# Fitting a nanobody to the loops of a RidA family protein

A binding site made mostly of loops poses a mixed chemical problem: exposed backbone needs hydrogen-bond partners, nonpolar side chains need cover from water, and nearby charges need complements. The target here, a RidA family protein from Actinomycetes, presents such a surface to a 125-residue nanobody. Every structure and outcome below is computed, and none rests on a binding measurement.

Target sequence: MTDQILTYATAPHPYTPAVAAGDLVFVSGRLGVKDGKFVDGGAAAEAKQALDNAERELASFGLDLTHLVKATIFLADIEDLQPVNQVYMAAVPEPRPARSCVAVAELPFGGLVEIELIASRTKQG

Starting nanobody: DVQLVESGGGSVQAGGSLRLSCAASGKTDSINIVGWFRQAPGKEREGVAAGFVGGDRTYYADSVKGRFTVSLDNAENTVYLQMNSLKPEDTALYYCAAETDAEHALDPFYGYDYWGQGTQVTVSS

The predicted pose of the binder on its target:
């Protein structure tokens, strides 16, 4: 039997950008990449771009950052927490979602920040 | 469409070096990520290195870190894989691949749309 995953022209992504499950929309983690490049400016800039990228996915469900119920922030370095918080608080309106923020061993492509979000279609924005 | 052609494969003794080339043609300005993969006989294809064409950050598989280096020549639309300190375990058919959608780049070794034909690297003990 030929290995279906080896058809190189059509290899699928191992994830879906966003998935609705009932009232909730789960957005895959996003990196601070725009136009084939990590944005300049360190973790704060990457966090802003990651939020922008995730917001575009939410828009396909008619949602935005006011609908968030959970955010998870992965950092390459925990010392970036304060600059990332400043960007996050400027972008995510009150009432803000529940949140986890942790440092990890490393992120894909050497990214400084990855952000995953969960939104609710019934949350009052 | 994008076409990719690898070259530079060959036979070397352990400890030797080779440089692979991946020449891109067609709609090359749509390429955001280039990756190098390899497949040894009887094994699954595995990712070796991947990077954004607009940036200098490259992700390397643990088995090749410190020995392999990716570089780009944007004027020639060519990506190189410099392979140093080669081991018999590096023997494989090496492919380059390209992805045109960088906003969903959550995993360095998935989602590649375009693939080369491969170039053979054989490392003898």
């Amino acid at each position: 039997m030929t290995d279906q995953i080896l058809t190189y022209a059509t290899a699928p992504h191992p994830y879906t950008p966003a998935v609705a499950a009932g009232d909730l929309v789960f957005v895959s983690g996003r990196l601070g990449v725009k136009d084939g490049k990590f944005v300049d400016g360190g973790a704060a800039a990457e966090a802003k771009q990651a939020l922008d990228n995730a917001e575009r996915e939410l828009a396909s469900f008619g949602l935005d950052l006011t609908h968030l119920v959970k955010a998870t922030i992965f950092l390459a370095d925990i010392e970036d927490l304060q600059p990332v918080n400043q960007v996050y608080m400027a972008a995510v309106p009150e009432p803000r979602p529940a949140r986890s923020c942790v440092a990890v061993a490393e992120l894909p492509f050497g990214g400084l920040v990855e952000i995953e979000l969960i939104a609710s279609r019934t949350k009052q924005g | 469409d994008v076409q990719l052609v690898e070259s530079g494969g060959g036979s070397v003794q352990a400890g030797g070096s080779l440089r692979l080339s991946c020449a891109a043609s067609g709609k090359t300005d749509s390429i955001n990520i280039v990756g190098w993969f390899r497949q040894a006989p009887g094994k699954e294809r595995e990712g070796v290195a991947a990077g954004f064409v607009g940036g200098d950050r490259t992700y390397y598989a643990d088995s090749v870190k410190g020995r392999f280096t990716v570089s780009l020549d944007n004027a020639e639309n060519t990506v190189y894989l410099q392979m140093n300190s080669l081991k018999p375990e590096d023997t494989a058919l090496y492919y380059c691949a390209a992805e045109t959608d960088a906003e969903h780049a959550l995993d360095p070794f998935y989602g590649y749309d375009y693939w080369g034909q491969g170039t053979q690297v054989t490392v003898s003990s």

Residues are numbered sequentially along each chain, not by an antibody scheme. Each trial mutates the best design so far, beginning with a nanobody that cannot be placed on the target with confidence.

## 1. Asn32Gln/Phe52Lys

Predicted affinity falls with Asn32Gln/Phe52Lys. The first mutation lengthens an amide in CDR1, and the second trades an aromatic ring in CDR2 for a flexible cation. Neither design has a reliable pose, so contacts cannot explain the result.

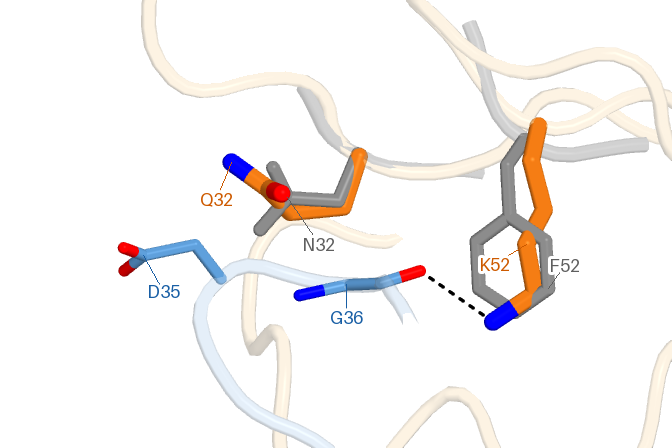
Phe52Lys and Asn32Gln near target Asp35 and Gly36, with the old binder laid onto the new pose, old side chains in gray, new ones in orange and target residues in blue. In every panel, a dashed line is a polar contact in that particular model; the description keeps to bonds found in a majority of the models.

## 2. Ala102Leu

The predicted effect of Ala102Leu is negative. Leucine adds nonpolar bulk to CDR3, but the pose remains uncertain, and no particular contact can be blamed.

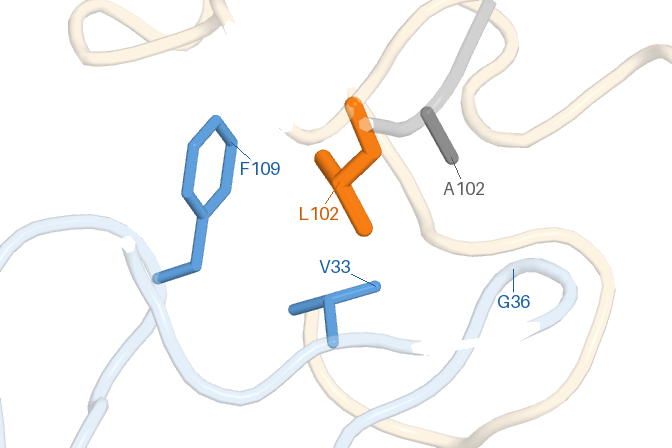
Ala102Leu beside target Val33, Gly36 and Phe109.

## 3. Glu99Asp/Gly111Arg

With Glu99Asp/Gly111Arg, predicted affinity decreases. CDR3 receives a shorter acid and a large cation in place of a flexible glycine. There is still no dependable interface to interpret, and the starting design stays.

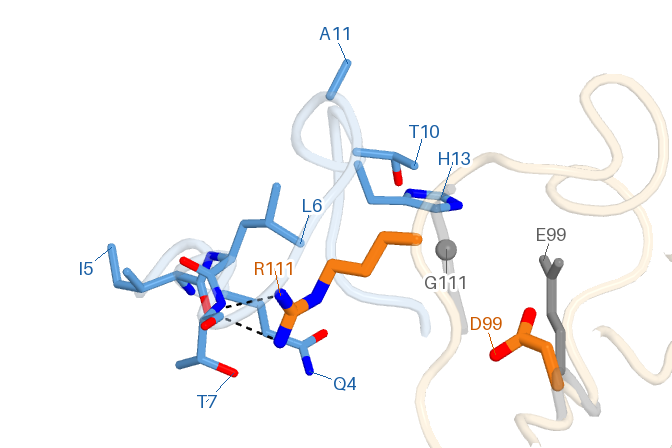
Gly111Arg and Glu99Asp near target Gln4 to Thr7 and His13, with the old binder laid onto the new pose.

## 4. Tyr59Ser

Predicted affinity rises sharply with Tyr59Ser. The nanobody now adopts a well-defined pose, in which Ser59 of CDR2 hydrogen-bonds to the backbone of target Phe109. Both tyrosine and serine carry a hydroxyl, but serine holds it close to the main chain, which plausibly lets CDR2 approach this target loop. The mutation is carried forward.

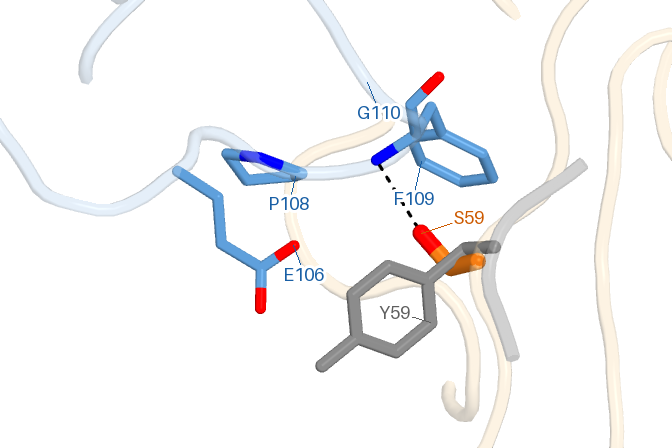
Tyr59Ser beside target Glu106, Pro108, Phe109 and Gly110.

## 5. Thr58Arg

Thr58Arg has a strongly negative predicted effect. The CDR2 threonine only grazes target Phe109, yet with arginine the pose becomes uncertain. So faint a contact does not explain the loss, and Thr58 stays.

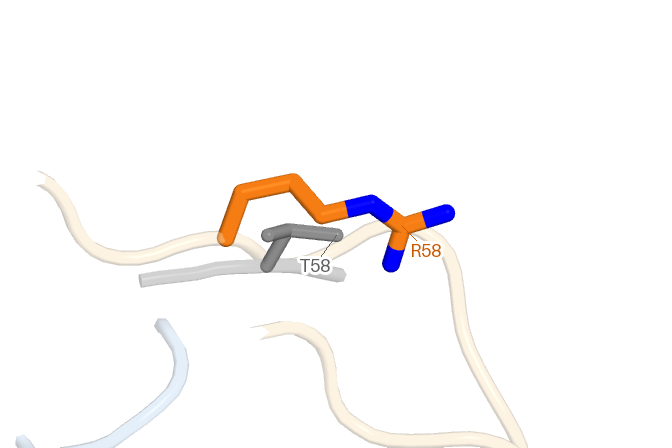
Thr58Arg, with no target residue close enough to be drawn.

## 6. Gly54Ala/Glu99Arg

Gly54Ala/Glu99Arg brings a large increase in predicted affinity. In CDR2, Gly54 makes a backbone-to-backbone hydrogen bond with target Gly36, whereas Ala54 rests against target Lys37. Binder position 99 reverses its charge but only brushes target His13 either way.

Elsewhere, binder Ala50, Arg57 and Ser59 settle against target Phe109, while Arg57 loses a hydrogen bond to the backbone of target Gly110. Better burial of the phenylalanine may account for the gain, though neither mutation can be credited alone. Both join Ser59 in the best design so far.

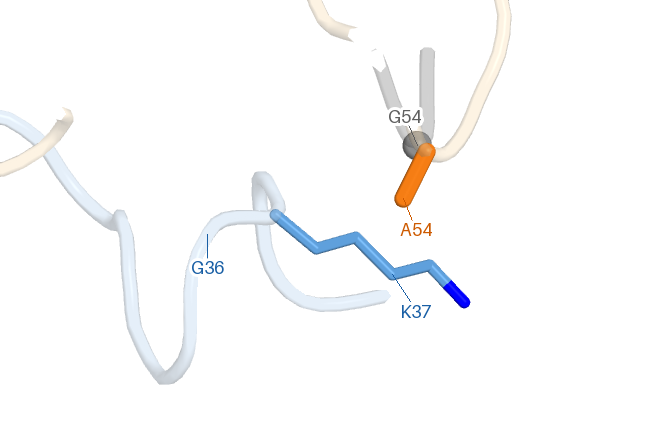
Gly54Ala beside target Gly36 and Lys37.

## 7. Gly51Arg/Ser59Asp/Asp101Ile/Tyr110Phe

Predicted affinity falls steeply with Gly51Arg/Ser59Asp/Asp101Ile/Tyr110Phe. Beforehand, binder Gly51 skims target Phe109, Ser59 bonds to that residue's backbone, Asp101 hydrogen-bonds to target His13, and Tyr110 lies against target His13 and Pro14. Afterward, no reliable pose remains. A charged aspartate cannot donate a hydrogen bond as serine does, isoleucine has no polar side-chain group, and arginine needs far more room than glycine. Any of the mutations could contribute.

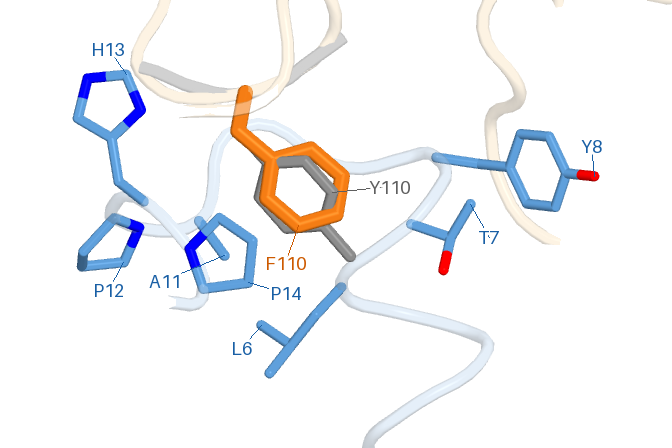
Tyr110Phe near target Pro12, His13 and Pro14, with the variant laid onto the earlier design's pose.

## 8. Ala105Tyr

The predicted effect of Ala105Tyr is strongly negative. Ala105 in CDR3 sits against target Phe109. The tyrosine instead contacts target Leu31 and Val33, and its backbone hydrogen-bonds to target Tyr15. Meanwhile, binder Glu103 comes close to target Glu57, a like charge. In this version of the loop, fitting the ring may cost more in lost Phe109 contact and repulsion than the new contacts repay.

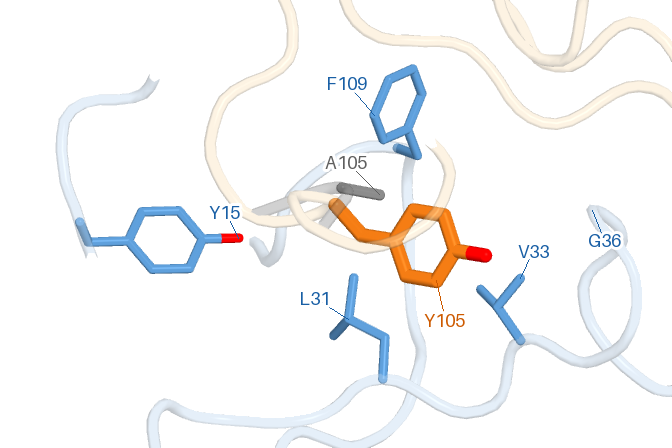
Ala105Tyr among target Tyr15, Leu31, Val33, Gly36 and Phe109.

## 9. Phe52Gln/Ala54Gln/Arg57Ala/Tyr110Phe

With Phe52Gln/Ala54Gln/Arg57Ala/Tyr110Phe, predicted affinity decreases greatly. Binder Phe52 fills a patch formed by target Val33, Gly36, Phe38 and Phe109, while glutamine there meets only Lys37 and Phe38. Gln54 makes just glancing contact. Ala57 still touches target Phe38 and Phe109 but cannot keep arginine's salt bridge to target Glu46, and Phe110 retains target Pro14 but loses His13.

The pose shifts, giving CDR3 new hydrogen bonds to target Tyr15, Leu31 and Arg30. However, the Ser59 hydrogen bond disappears, as does the salt bridge from framework Lys65 to target Glu106. The new bonds apparently do not offset the losses.

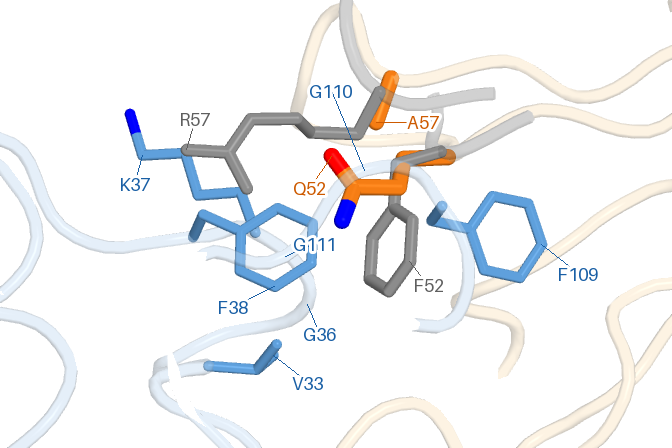
Phe52Gln and Arg57Ala near target Val33, Lys37, Phe38 and Phe109.

## 10. Ile33Met/Phe52Ser/Leu106Ile/Asp107His

Ile33Met/Phe52Ser/Leu106Ile/Asp107His produces a large fall in predicted affinity. All the replaced residues touch the target: Ile33 and Phe52 meet its Phe109, Leu106 nestles among its Tyr15, Gly29, Leu31 and Glu114, and Asp107 lies against its Pro14. The variant cannot be placed reliably. Removal of the Phe52 ring is a reasonable suspect, but this trial does not isolate it.

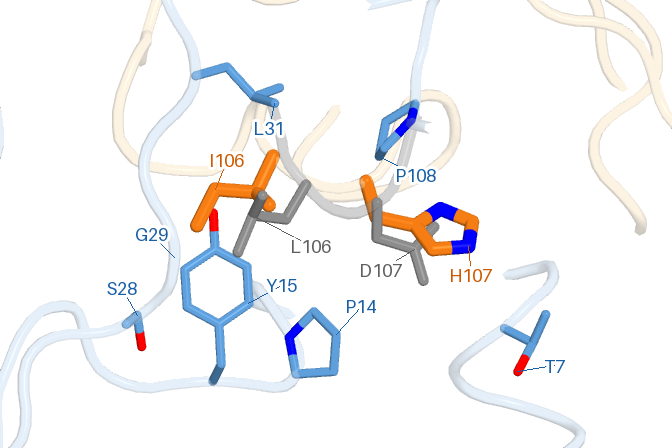
Leu106Ile and Asp107His near target Pro14, Tyr15, Leu31 and Pro108, with the variant laid onto the earlier design's pose.

## 11. Ala54Gln/Pro108Ser

The predicted effect of Ala54Gln/Pro108Ser is negative and large. Binder position 54 exchanges contact with target Lys37 for a hydrogen bond to the backbone of target Asp35. In CDR3, the binder's Pro108 leans on the target's Pro108 and Phe109, and serine keeps only the latter.

The pose moves and new hydrogen bonds form, but binder Ser59, Asp101 and His104 lose theirs to target Phe109, His13 and Tyr15, respectively. Losing proline's rigid ring may loosen CDR3, or the longer glutamine may displace CDR2.

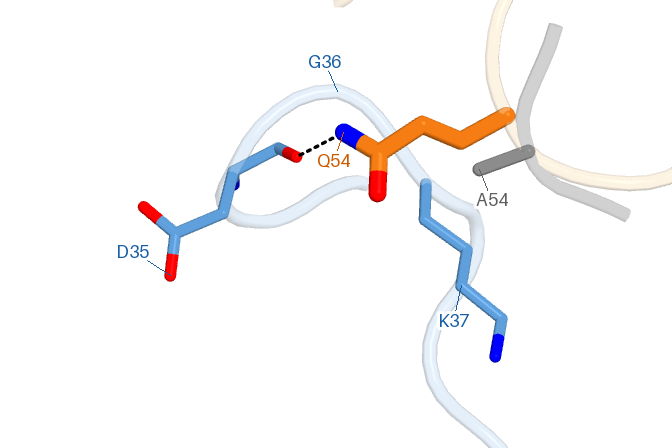
Ala54Gln beside target Asp35, Gly36 and Lys37.

## 12. Arg57Asp/Glu103Tyr/Asp107Ser/Tyr110Ser

Predicted affinity decreases sharply with Arg57Asp/Glu103Tyr/Asp107Ser/Tyr110Ser. In the best design so far, Arg57 forms a salt bridge with target Glu46, and Glu103 pairs with target Arg30 and Arg56. The mutations reverse the first charge and erase the second, while the serines offer less surface to target Pro14. No trustworthy pose survives, plausibly because charge pairing and packing suffer together.

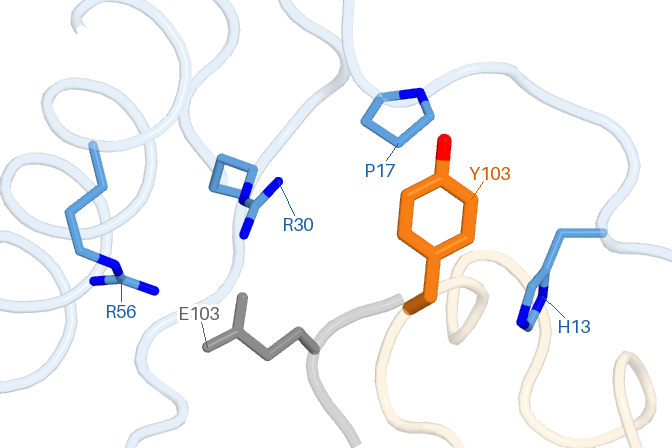
Glu103Tyr near target His13, Pro17, Arg30 and Arg56, with the variant laid onto the earlier design's pose.

## 13. Ser59Leu/Tyr110Val

With Ser59Leu/Tyr110Val, predicted affinity falls a long way. Leucine still touches target Phe109 but has no hydroxyl to bond to its backbone. Valine reaches target Pro14 but not His13. The shifted pose gains hydrogen bonds elsewhere, yet binder Arg57 leaves target Phe109 and binder Lys65 loses its bridge to target Glu106. Nonpolar contact alone seems a poor substitute for the original fit.

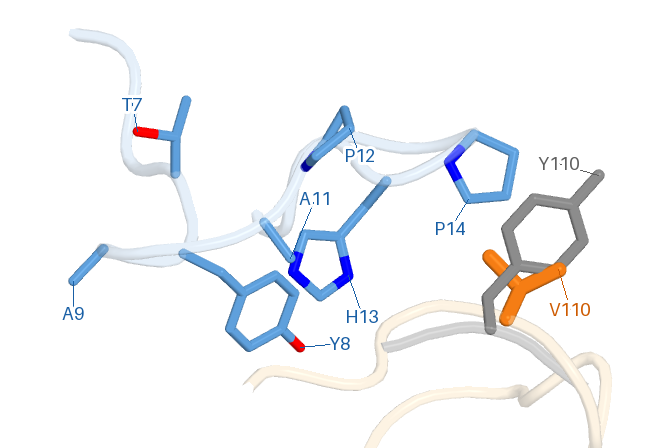
Tyr110Val near target Tyr8, Pro12, His13 and Pro14.

## 14. Asn32Ala/Phe52Ile

Asn32Ala/Phe52Ile has a large negative predicted effect. Binder Asn32 rests on target Gly36, whereas alanine finds no lasting contact. Ile52 keeps target Phe38 and Phe109 but misses Val33 and Gly36. Binder Arg57 gains a hydrogen bond to target Gly110, and His104 loses its bond to target Tyr15. Both mutations uncover the same target loop, and a branched chain probably cannot span it as a flat ring does.

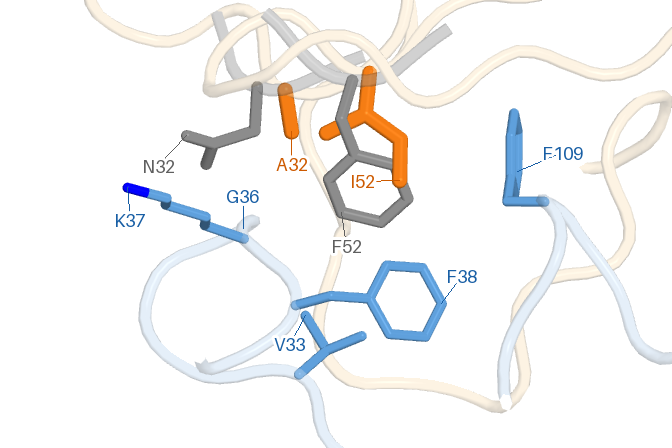
Phe52Ile and Asn32Ala near target Val33, Gly36, Phe38 and Phe109.

## 15. Asn32Lys/Thr58Arg/Ala105Tyr/Leu106Ile

Predicted affinity rises with Asn32Lys/Thr58Arg/Ala105Tyr/Leu106Ile, and the mutations are kept. Tyr105 gives up alanine's contact with target Phe109 and lies among target Tyr8, Ala9, His13, Tyr15 and Pro17, hydrogen-bonding to Thr7 and the backbone of Tyr8. Ile106 keeps target Leu31 and Glu114, trades packing against Tyr15 and Gly29 for target Pro108, and bonds to Tyr15 through its backbone. Lys32 and Arg58 only brush the target, while binder Asp101 and His104 lose their bonds to target His13 and Tyr15.

Thr58Arg and Ala105Tyr each lower predicted affinity sharply as single mutations, so context matters. Ile106 may help steer the neighboring tyrosine into a site that suits both ring and hydroxyl, but no variant isolates this pairing.

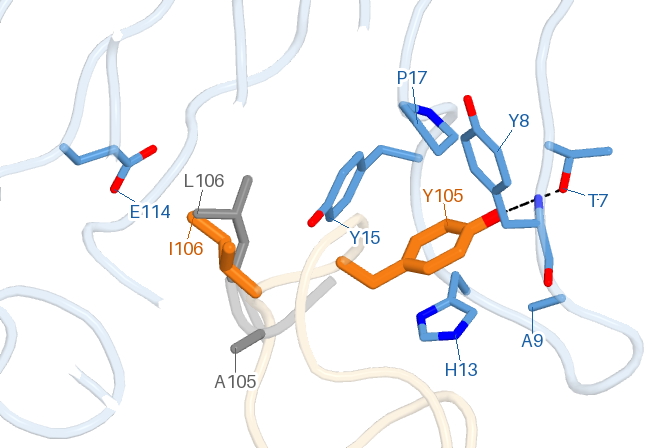
Leu106Ile and Ala105Tyr among target Thr7, Tyr8, His13, Tyr15, Pro17 and Glu114.

## What this target wants from a binder

The design from trial 15 is the overall best, with a confidently modelled interface and predicted affinity far above the start. It carries Asn32Lys/Gly54Ala/Thr58Arg/Tyr59Ser/Glu99Arg/Ala105Tyr/Leu106Ile.

Final nanobody: DVQLVESGGGSVQAGGSLRLSCAASGKTDSIKIVGWFRQAPGKEREGVAAGFVAGDRRSYADSVKGRFTVSLDNAENTVYLQMNSLKPEDTALYYCAARTDAEHYIDPFYGYDYWGQGTQVTVSS

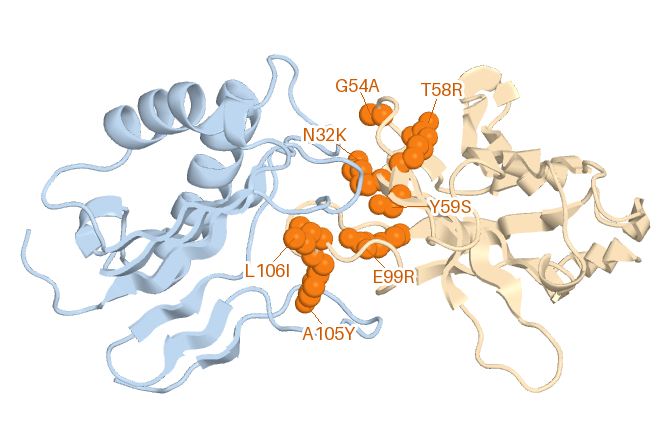
The final complex, with the target in pale blue, the binder in pale orange and side chains that differ from the start as orange spheres.

The predictions favor a binder that surrounds target Phe109, using an aromatic ring at position 52, nonpolar Ile33 and Pro108, and a small hydrogen-bond donor at 59. Nearby, a compact alanine at 54 suits target Lys37. Along the target's N-terminal loop, they favor tyrosine at binder position 110, and tyrosine at 105 when accompanied by Ile106 and the other mutations of trial 15. Complementary charges complete the interface, with binder Arg57, Lys65 and Glu103 facing target Glu46, Glu106 and Arg56, respectively.

The predictions disfavor variants that remove the ring at binder position 52, put bulk or charge at 59, replace Pro108 or Tyr110, or break those salt bridges, although most of that evidence comes from combined mutations. They also argue against accepting new hydrogen bonds at the price of a looser fit around target Phe109.